Reshaping a minibinder against a peroxiredoxin

Our target was a peroxiredoxin from Bacteroidota, with this sequence: MRRVIFLILTSLAALSGIAQDNHPVSWKFRSDSIAPLTFKIAFVASINEPFHIYPQSYDGGMGMPTTITWGENPNVQLIGEMEEKGAASSAGETVAYYAKGVTFSQTIKLRADEKTVLHFRIRYMACNNQMCLPPSSKEYTLIVNDANGITVTAENEKNVQAPGMQEAVQYEDFALPDVKGKKISTKTIISGNKYTFIDFWASWCSPCRMQAKALVPLYARYRTKGLGVIGVSLDTDAAAWKKAIEKDGYTWTNLADLKGFDSPVTKKYQIKAIPRNFLIDNKGVIVARDLHGKELEAKLMELFN

The starting binder was this 67-residue miniprotein: MSDREDRDYEFERDGDFAILRNRKTGKRYFFSYRDGKWHQSMAPPADDDEIAEVGRVFMRELEKNRR

Backbone model:
Amino acid sequence: MRRVIFLILTSLAALSGIAQDNHPVSWKFRSDSIAPLTFKIAFVASINEPFHIYPQSYDGGMGMPTTITWGENPNVQLIGEMEEKGAASSAGETVAYYAKGVTFSQTIKLRADEKTVLHFRIRYMACNNQMCLPPSSKEYTLIVNDANGITVTAENEKNVQAPGMQEAVQYEDFALPDVKGKKISTKTIISGNKYTFIDFWASWCSPCRMQAKALVPLYARYRTKGLGVIGVSLDTDAAAWKKAIEKDGYTWTNLADLKGFDSPVTKKYQIKAIPRNFLIDNKGVIVARDLHGKELEAKLMELFN
Amino acid sequence: MSDREDRDYEFERDGDFAILRNRKTGKRYFFSYRDGKWHQSMAPPADDDEIAEVGRVFMRELEKNRR
Repeated sequence: MRRVIFLILTSLAALSGIAQDNHPVSWKFRSDSIAPLTFKIAFVASINEPFHIYPQSYDGGMGMPTTITWGENPNVQLIGEMEEKGAASSAGETVAYYAKGVTFSQTIKLRADEKTVLHFRIRYMACNNQMCLPPSSKEYTLIVNDANGITVTAENEKNVQAPGMQEAVQYEDFALPDVKGKKISTKTIISGNKYTFIDFWASWCSPCRMQAKALVPLYARYRTKGLGVIGVSLDTDAAAWKKAIEKDGYTWTNLADLKGFDSPVTKKYQIKAIPRNFLIDNKGVIVARDLHGKELEAKLMELFN
Repeated sequence: MSDREDRDYEFERDGDFAILRNRKTGKRYFFSYRDGKWHQSMAPPADDDEIAEVGRVFMRELEKNRR
């Protein structure tokens, strides 16, 4: 007699979470079969007080909307929109943010009855009444329609905070459009100056703009002594980029291809976070990196006095 | 515990700009005030535990310097 071990595949496999020690936001995932080849995928955020995250449609102020982006899979059809439900705090008629918890849900349908691998990215920003933490971008692999239940694997953070890559970077020439759309080769500026400071920034980056404002008087002081400055923007909105240049008085060469972190230049220089900068001599050798405030001033004094 | 975390950092503030420097690693974490809130920079690269620790230290340093 063969025993039918039909038991319990049920259970608990459901709450595969990626633990994030001390960070106020953590994620768990579920896949529920709701019809033949049809699954509801849930992305469950747990949010520790006093922090909150934002709805998908958030367009206000300094926060960032929560976005979940799917990798392409030919076996997967998305059904309807991404739903969201949580303990909301409203500003007027709309959800302003979520505290404690929020669940985002997407219905999918498989075209073939097979084990299916889903890649997705979650971007979110945790804020409280006093501060915002840096934006997070987490990438995951989810397996659905599998006899072993749900499996979630974090594809280690490809977020902008990957450590240690700066030492592999060497300067190579690149050309990008300036504010008037003219392509400018950085080598022409570098070879024409004793030292050139390349600053990677964006109009939405508050620390970048505060540091670049401090750079304005340093550039005025040292430009006639052979200091070049190049601002390379990670903006994707040309109007915001140009407005920031005008408001803050960035009189140096300003370049952008409007592709943000997807720019070939920012990828080549492994720009995973901003602000970032390089001080480069007239031969293209990086002589310093990530100088800010008083350290930048001191370095320029050393090199030009 | 929190006192020990704070002692591992130097805090400097100049108006709407602030820096925490980890005394052991030399890493500097940048903050700016905009639209009624402070913003921690994405630079330098840091994991979630480090981000949270730095954020806690920064909030405590702000409270000490509110006067």

Let's begin with the site. The binder's fourth strand paired with the backbone of a target loop at Q130 and C132, while its second helix lay against the target's M131, L133 and P134 and reached Q20 to H23. Other binder strands faced the target's S206, P207, H292 and E295. All the structures and effects here came from a structure prediction model, and real binding may differ.

Step one changed the binder's A to L at position 46, D to L at 48 and D to E at 49. A46, in a loop, had no steady partner. On the second helix, D48 touched the target's Q20 and H23 and formed a salt bridge with K138, while D49 lay against the target's D21. This variant was predicted to be a weaker binder than the start. It could not be placed reliably, so losing the salt bridge is only a possible cause.

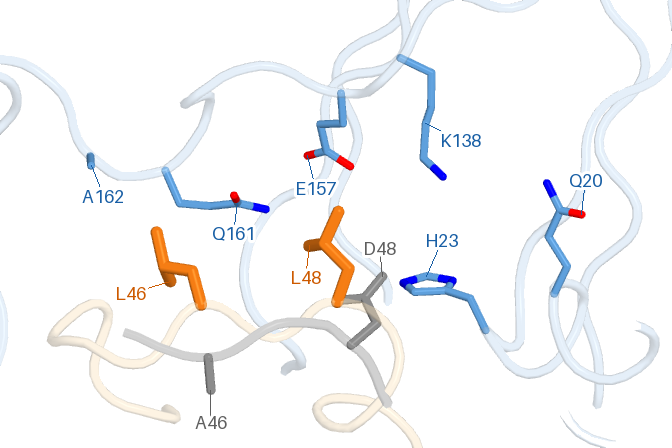
D to L at 48 and A to L at 46 near target Q20, H23 and K138, with old side chains gray, new ones orange and target residues blue. Each close-up shows one of several predicted models, with close polar atoms joined by dashes; the discussion ignores those that don't recur across predictions.

Step two changed H to F at position 39, Q to M at 40 and A to S at 43. On the fourth strand, H39 touched the target's C132, and Q40 paired with the C132 backbone and touched P134; loop residue A43 grazed the target's A273 to R276. Predicted binding improved, and this became the best design so far. In a shifted pose, F39 also reached the target's M62, K272 and A273, M40 kept the old contacts, and S43 made only glancing ones. The larger, nonpolar ring may have helped, though no replacement was tested alone.

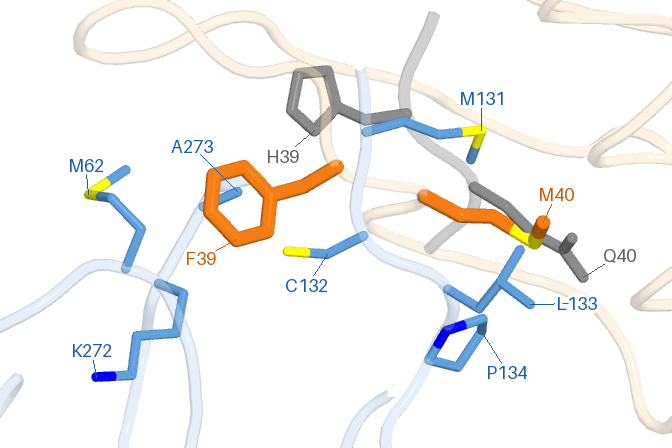
H to F at 39 and Q to M at 40, with target M62, C132, P134 and A273.

Step three changed A to Q at position 52, a helix residue that brushed the target's N22 and H23. Computed affinity decreased, so alanine stayed. Q52 reached the target's P24, but the binder's F31 lost target M131, and its I51 lost target L133. The longer side chain probably disturbed the neighbouring packing.

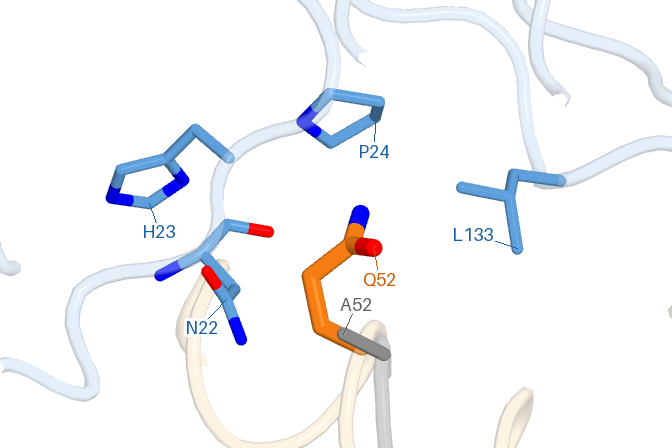
A to Q at 52, with target N22, H23, P24 and L133.

Step four changed D to R at position 8, S to A at 32, R to W at 34 and M to L at 59. D8 had no steady contact. On the third strand, S32 and R34 hydrogen-bonded to the target backbone at I274 and K272, respectively; helix residue M59 touched the target's F51 and M131. Binding was expected to be looser, and the set was dropped. The binder shifted, putting A32 on the target's P207, W34 against M62, S206, R209 and M210, and L59 on Q130 and M131. Perhaps the new packing did not repay the lost hydrogen bonds.

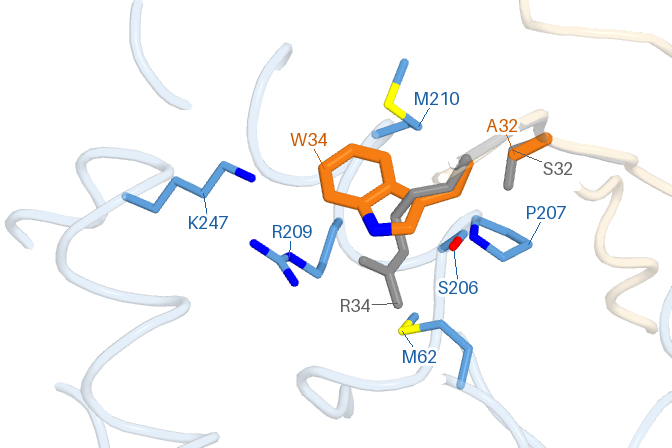
R to W at 34 and S to A at 32 near target M62, P207 and M210, with the old binder laid onto the new pose.

Step five changed D to V at position 35, a loop residue resting on the target's M62. The result was modelled as a stronger binder and carried forward. Valine also rested on M62, while the binder's K37 lost target M131. The contacts offer no clear explanation for the gain.

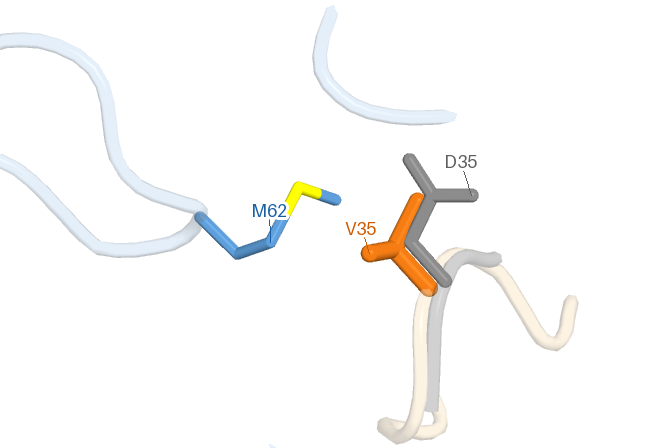
D to V at 35, with target M62.

Step six changed M to L at position 40, D to E at 49, I to T at 51 and R to Q at 56. M40 and I51 touched the target's P134; D49 hydrogen-bonded to its N22, which R56 grazed. Predicted binding deteriorated sharply, and nothing was kept. E49 traded N22 for the target's acidic D21, while the other three retained their contacts. Charge repulsion, or a polar threonine against proline, might have contributed.

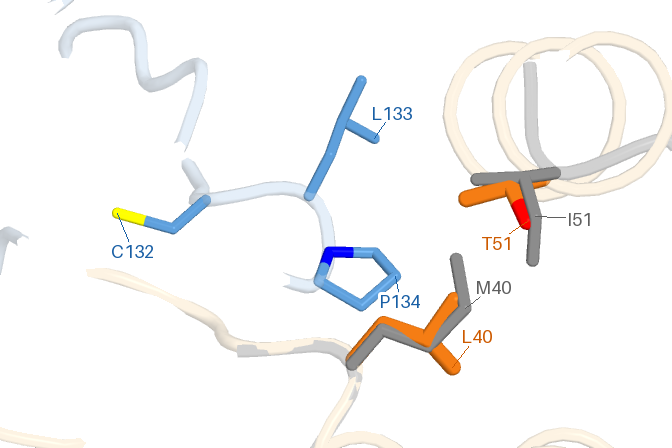
M to L at 40 and I to T at 51, with target C132, L133 and P134.

Step seven changed F to T at position 17, S to A at 32, V to E at 35 and M to L at 59. F17, on the second strand, covered the target's W204, C205 and P207. S32 bonded to target I274, V35 touched M62, and M59 touched F51 and M131. Computed affinity increased greatly, making this the best design so far.

The pose shifted, leaving T17 without a steady partner. A32 met the target's P207 and M210, and L59 met its Q130 and M131. Salt bridges formed from the binder's E35, D14 and R28 to the target's K247, K294 and E295, respectively, so better charge pairing is a plausible reason. Notice that the same replacements at 32 and 59 had been in step four's rejected set; their company apparently mattered.

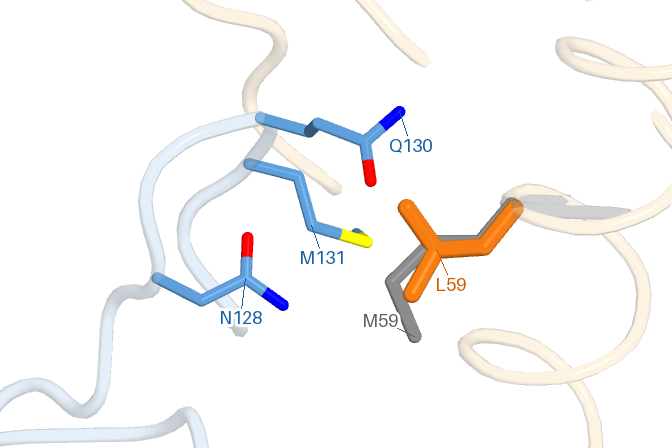
M to L at 59 near target N128, Q130 and M131, with the old binder laid onto the new pose.

Step eight changed K to R at position 37, M to L at 40, G to A at 55 and L to F at 59. All four faced the same target loop: K37 bonded to the backbone of N128, M40 paired with C132, G55 skimmed M131 and L133, and L59 touched Q130 and M131. Binding was expected to be far looser, and the set was discarded. No dependable pose emerged; added bulk may have crowded the loop.

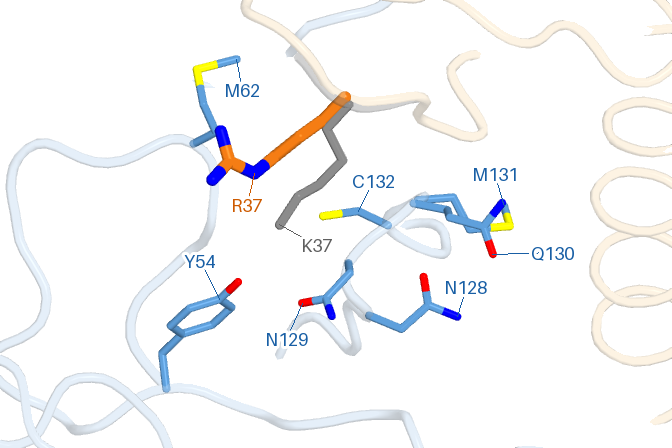
K to R at 37 near target N128 and M131, with the variant laid onto the earlier pose.

Step nine changed R to F at position 28, F to I at 39, M to F at 40 and D to E at 48. R28 and D48 bridged to the target's E295 and K138, F39 touched its M62, C132, S206 and P207, and M40 paired with C132. The variant was predicted to be a much weaker binder and was dropped. In a shifted pose, E48 kept its bridge, but F28 could not form one, I39 lacked the target's S206 and P207, and F40 lost the backbone pairing. Any of those losses could have mattered.

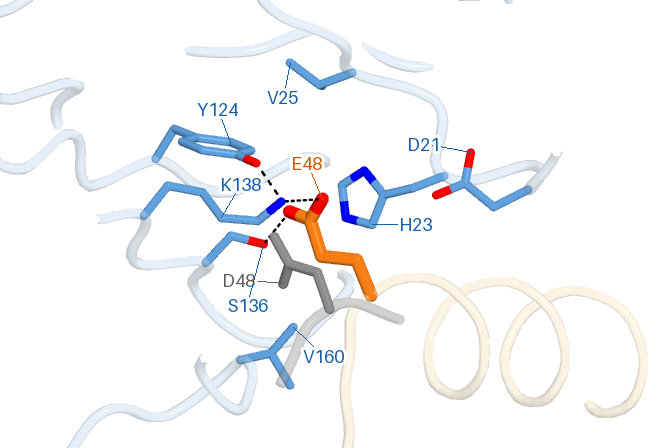
D to E at 48, with target H23, Y124, S136 and K138.

Step ten changed D to S at position 16, F to A at 30, I to L at 51 and A to M at 52. D16 grazed the target's M210, F30 touched its H292, I51 its H23, L133 and P134, and A52 its N22. Modelled binding deteriorated badly, and none was retained. With no reliable pose, we can only suspect the missing ring at 30 or, recalling step three, the longer side chain at 52.

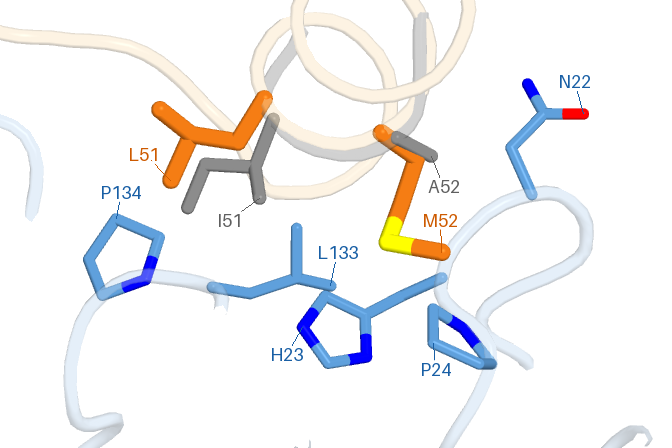
I to L at 51 and A to M at 52 near target N22, H23 and P134, with the variant laid onto the earlier pose.

Step eleven changed F to L at position 39, S to T at 41, A to F at 46 and D to E at 48. F39 and S41 both touched the target's P207, A46 had no steady partner, and D48 bridged to target K138. Predicted affinity decreased steeply, so the best design so far stood. The placement was too uncertain to reveal a cause.

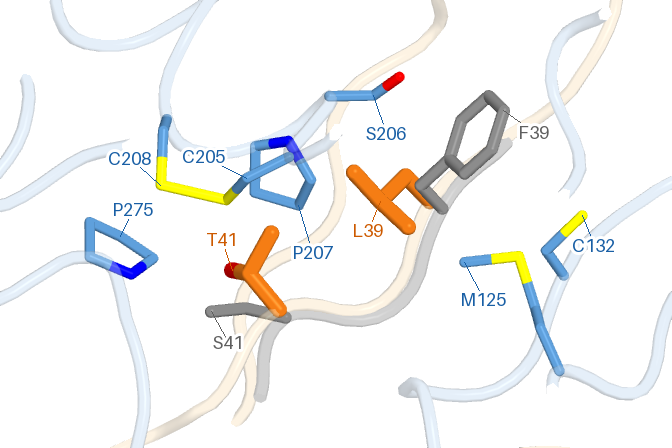
F to L at 39 and S to T at 41 near target C132, S206 and P207, with the variant laid onto the earlier pose.

Step twelve changed only M to I at position 40, where methionine paired with the target's C132 and lay on P134. Binding was expected to be far looser, and methionine stayed. There was no trustworthy pose, but isoleucine branches beside the backbone and may fit poorly where unbranched glutamine and methionine were accommodated.

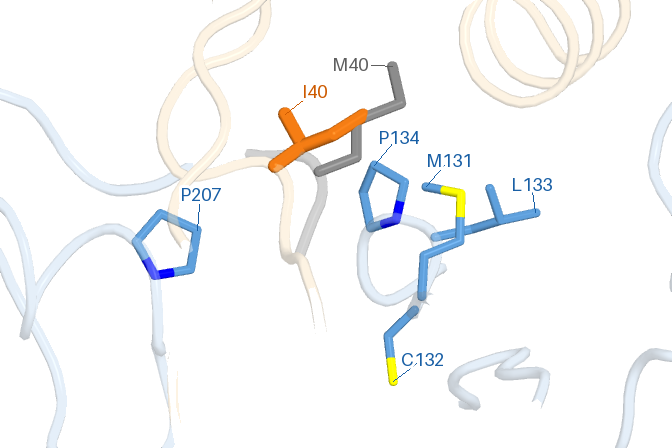
M to I at 40 near target C132 and P134, with the variant laid onto the earlier pose.

Step thirteen changed D to Y at position 14, where the first strand's aspartate bridged to the target's K294. This was modelled as a much weaker binder and set aside. Y14 lay on the target's S206 and M210 in a shifted pose, and the binder's R28 lost its bridge and A32 its earlier packing. The charge at 14 may have helped hold the binder's orientation.

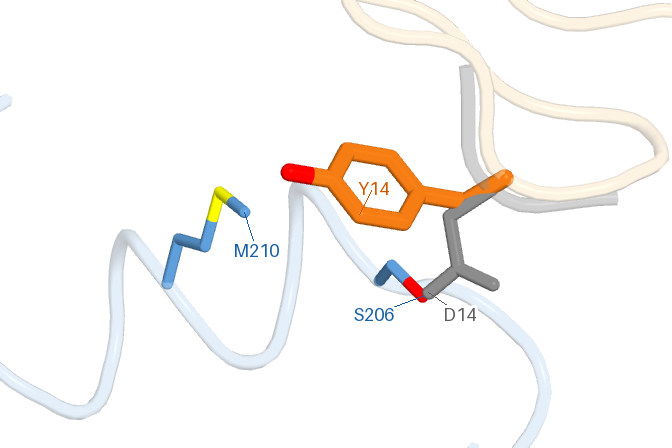
D to Y at 14 near target S206 and M210, with the old binder laid onto the new pose.

Step fourteen changed D to S at position 48, which touched the target's Q20 and H23 and bridged to K138. Computed binding deteriorated greatly, and aspartate remained. S48 hydrogen-bonded to the target's D21 and kept H23, but the binder shifted, and the bridges from its positions 48, 14 and 28 disappeared. A neutral serine probably could not anchor the helix as well.

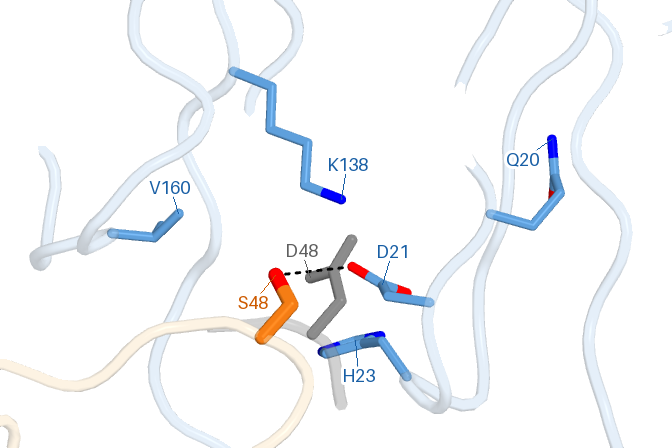
D to S at 48, with target Q20, D21, H23 and K138.

Step fifteen changed A to G at position 52, which rested on the target's N22. Predicted affinity was roughly maintained, and alanine was kept. G52 only brushed the target's N22 and H23, while the binder's R56 gained a hydrogen bond to N22, possibly making up for the missing methyl group.

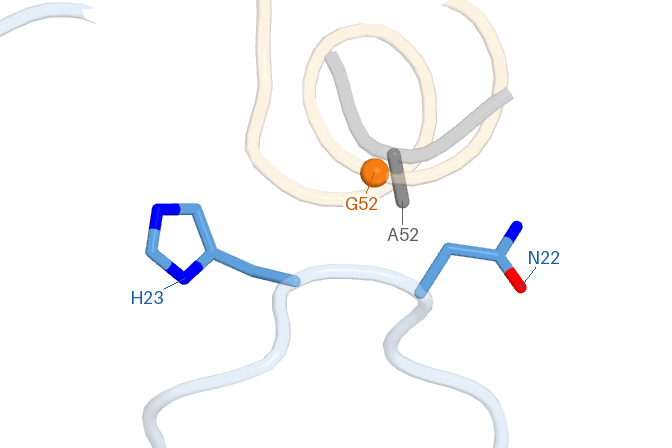
A to G at 52, with target N22 and H23.

Step sixteen changed R to S at position 34, F to W at 39, S to A at 43 and A to S at 52. R34 touched the target's M62, S206, R209 and M210, and F39 its M62, C132, S206 and P207. S43 bonded to the backbone of target P275, and A52 touched N22. Binding was expected to be far looser, and the set was rejected. In a shifted pose, W39 added the target's M125 and C205, but S34 kept only S206, A43 and S52 made mere glancing contacts, and the binder's E35 lost its bridge. Those losses may have outweighed anything the larger ring offered.

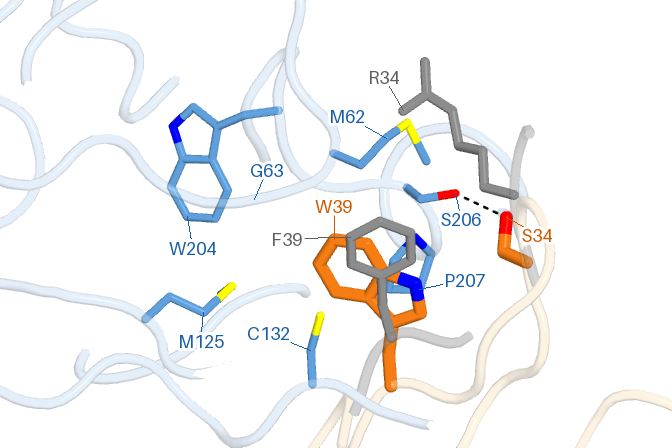
F to W at 39 and R to S at 34, with target M62, M125, C132, S206 and P207.

The best design overall came from step seven, building on steps two and five, and was predicted to bind far better than the start, with a confidently modelled interface: MSDREDRDYEFERDGDTAILRNRKTGKRYFFAYREGKWFMSMSPPADDDEIAEVGRVFLRELEKNRR

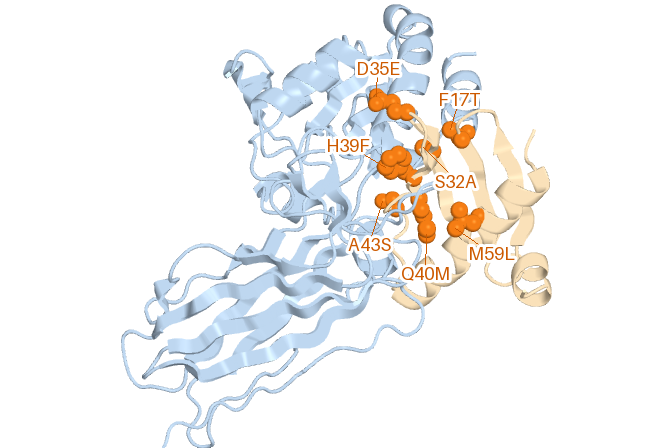
The whole final complex, target pale blue and binder pale orange, with side chains that differ from the start as orange spheres.

So what did this target want? The predictions favored a binder strand pairing with the target's Q130 and C132 through W38 and M40, with phenylalanine at 39 and an unbranched methionine at 40. Around it, they favored a design with nonpolar F31, I51, F58 and L59 covering the target's M131 to P134, a small A32 against its P207, and a long R34 reaching its M62 and M210. At the edges they favored complementary charges: binder acids at 14, 35 and 48 facing target K294, K247 and K138, and arginine at 28 facing target E295.

The clearest warnings came from single replacements: avoid isoleucine at binder position 40, tyrosine at 14 and serine at 48, and keep 52 small. The other preferences rested on grouped replacements or on contacts alone, so hold them more loosely.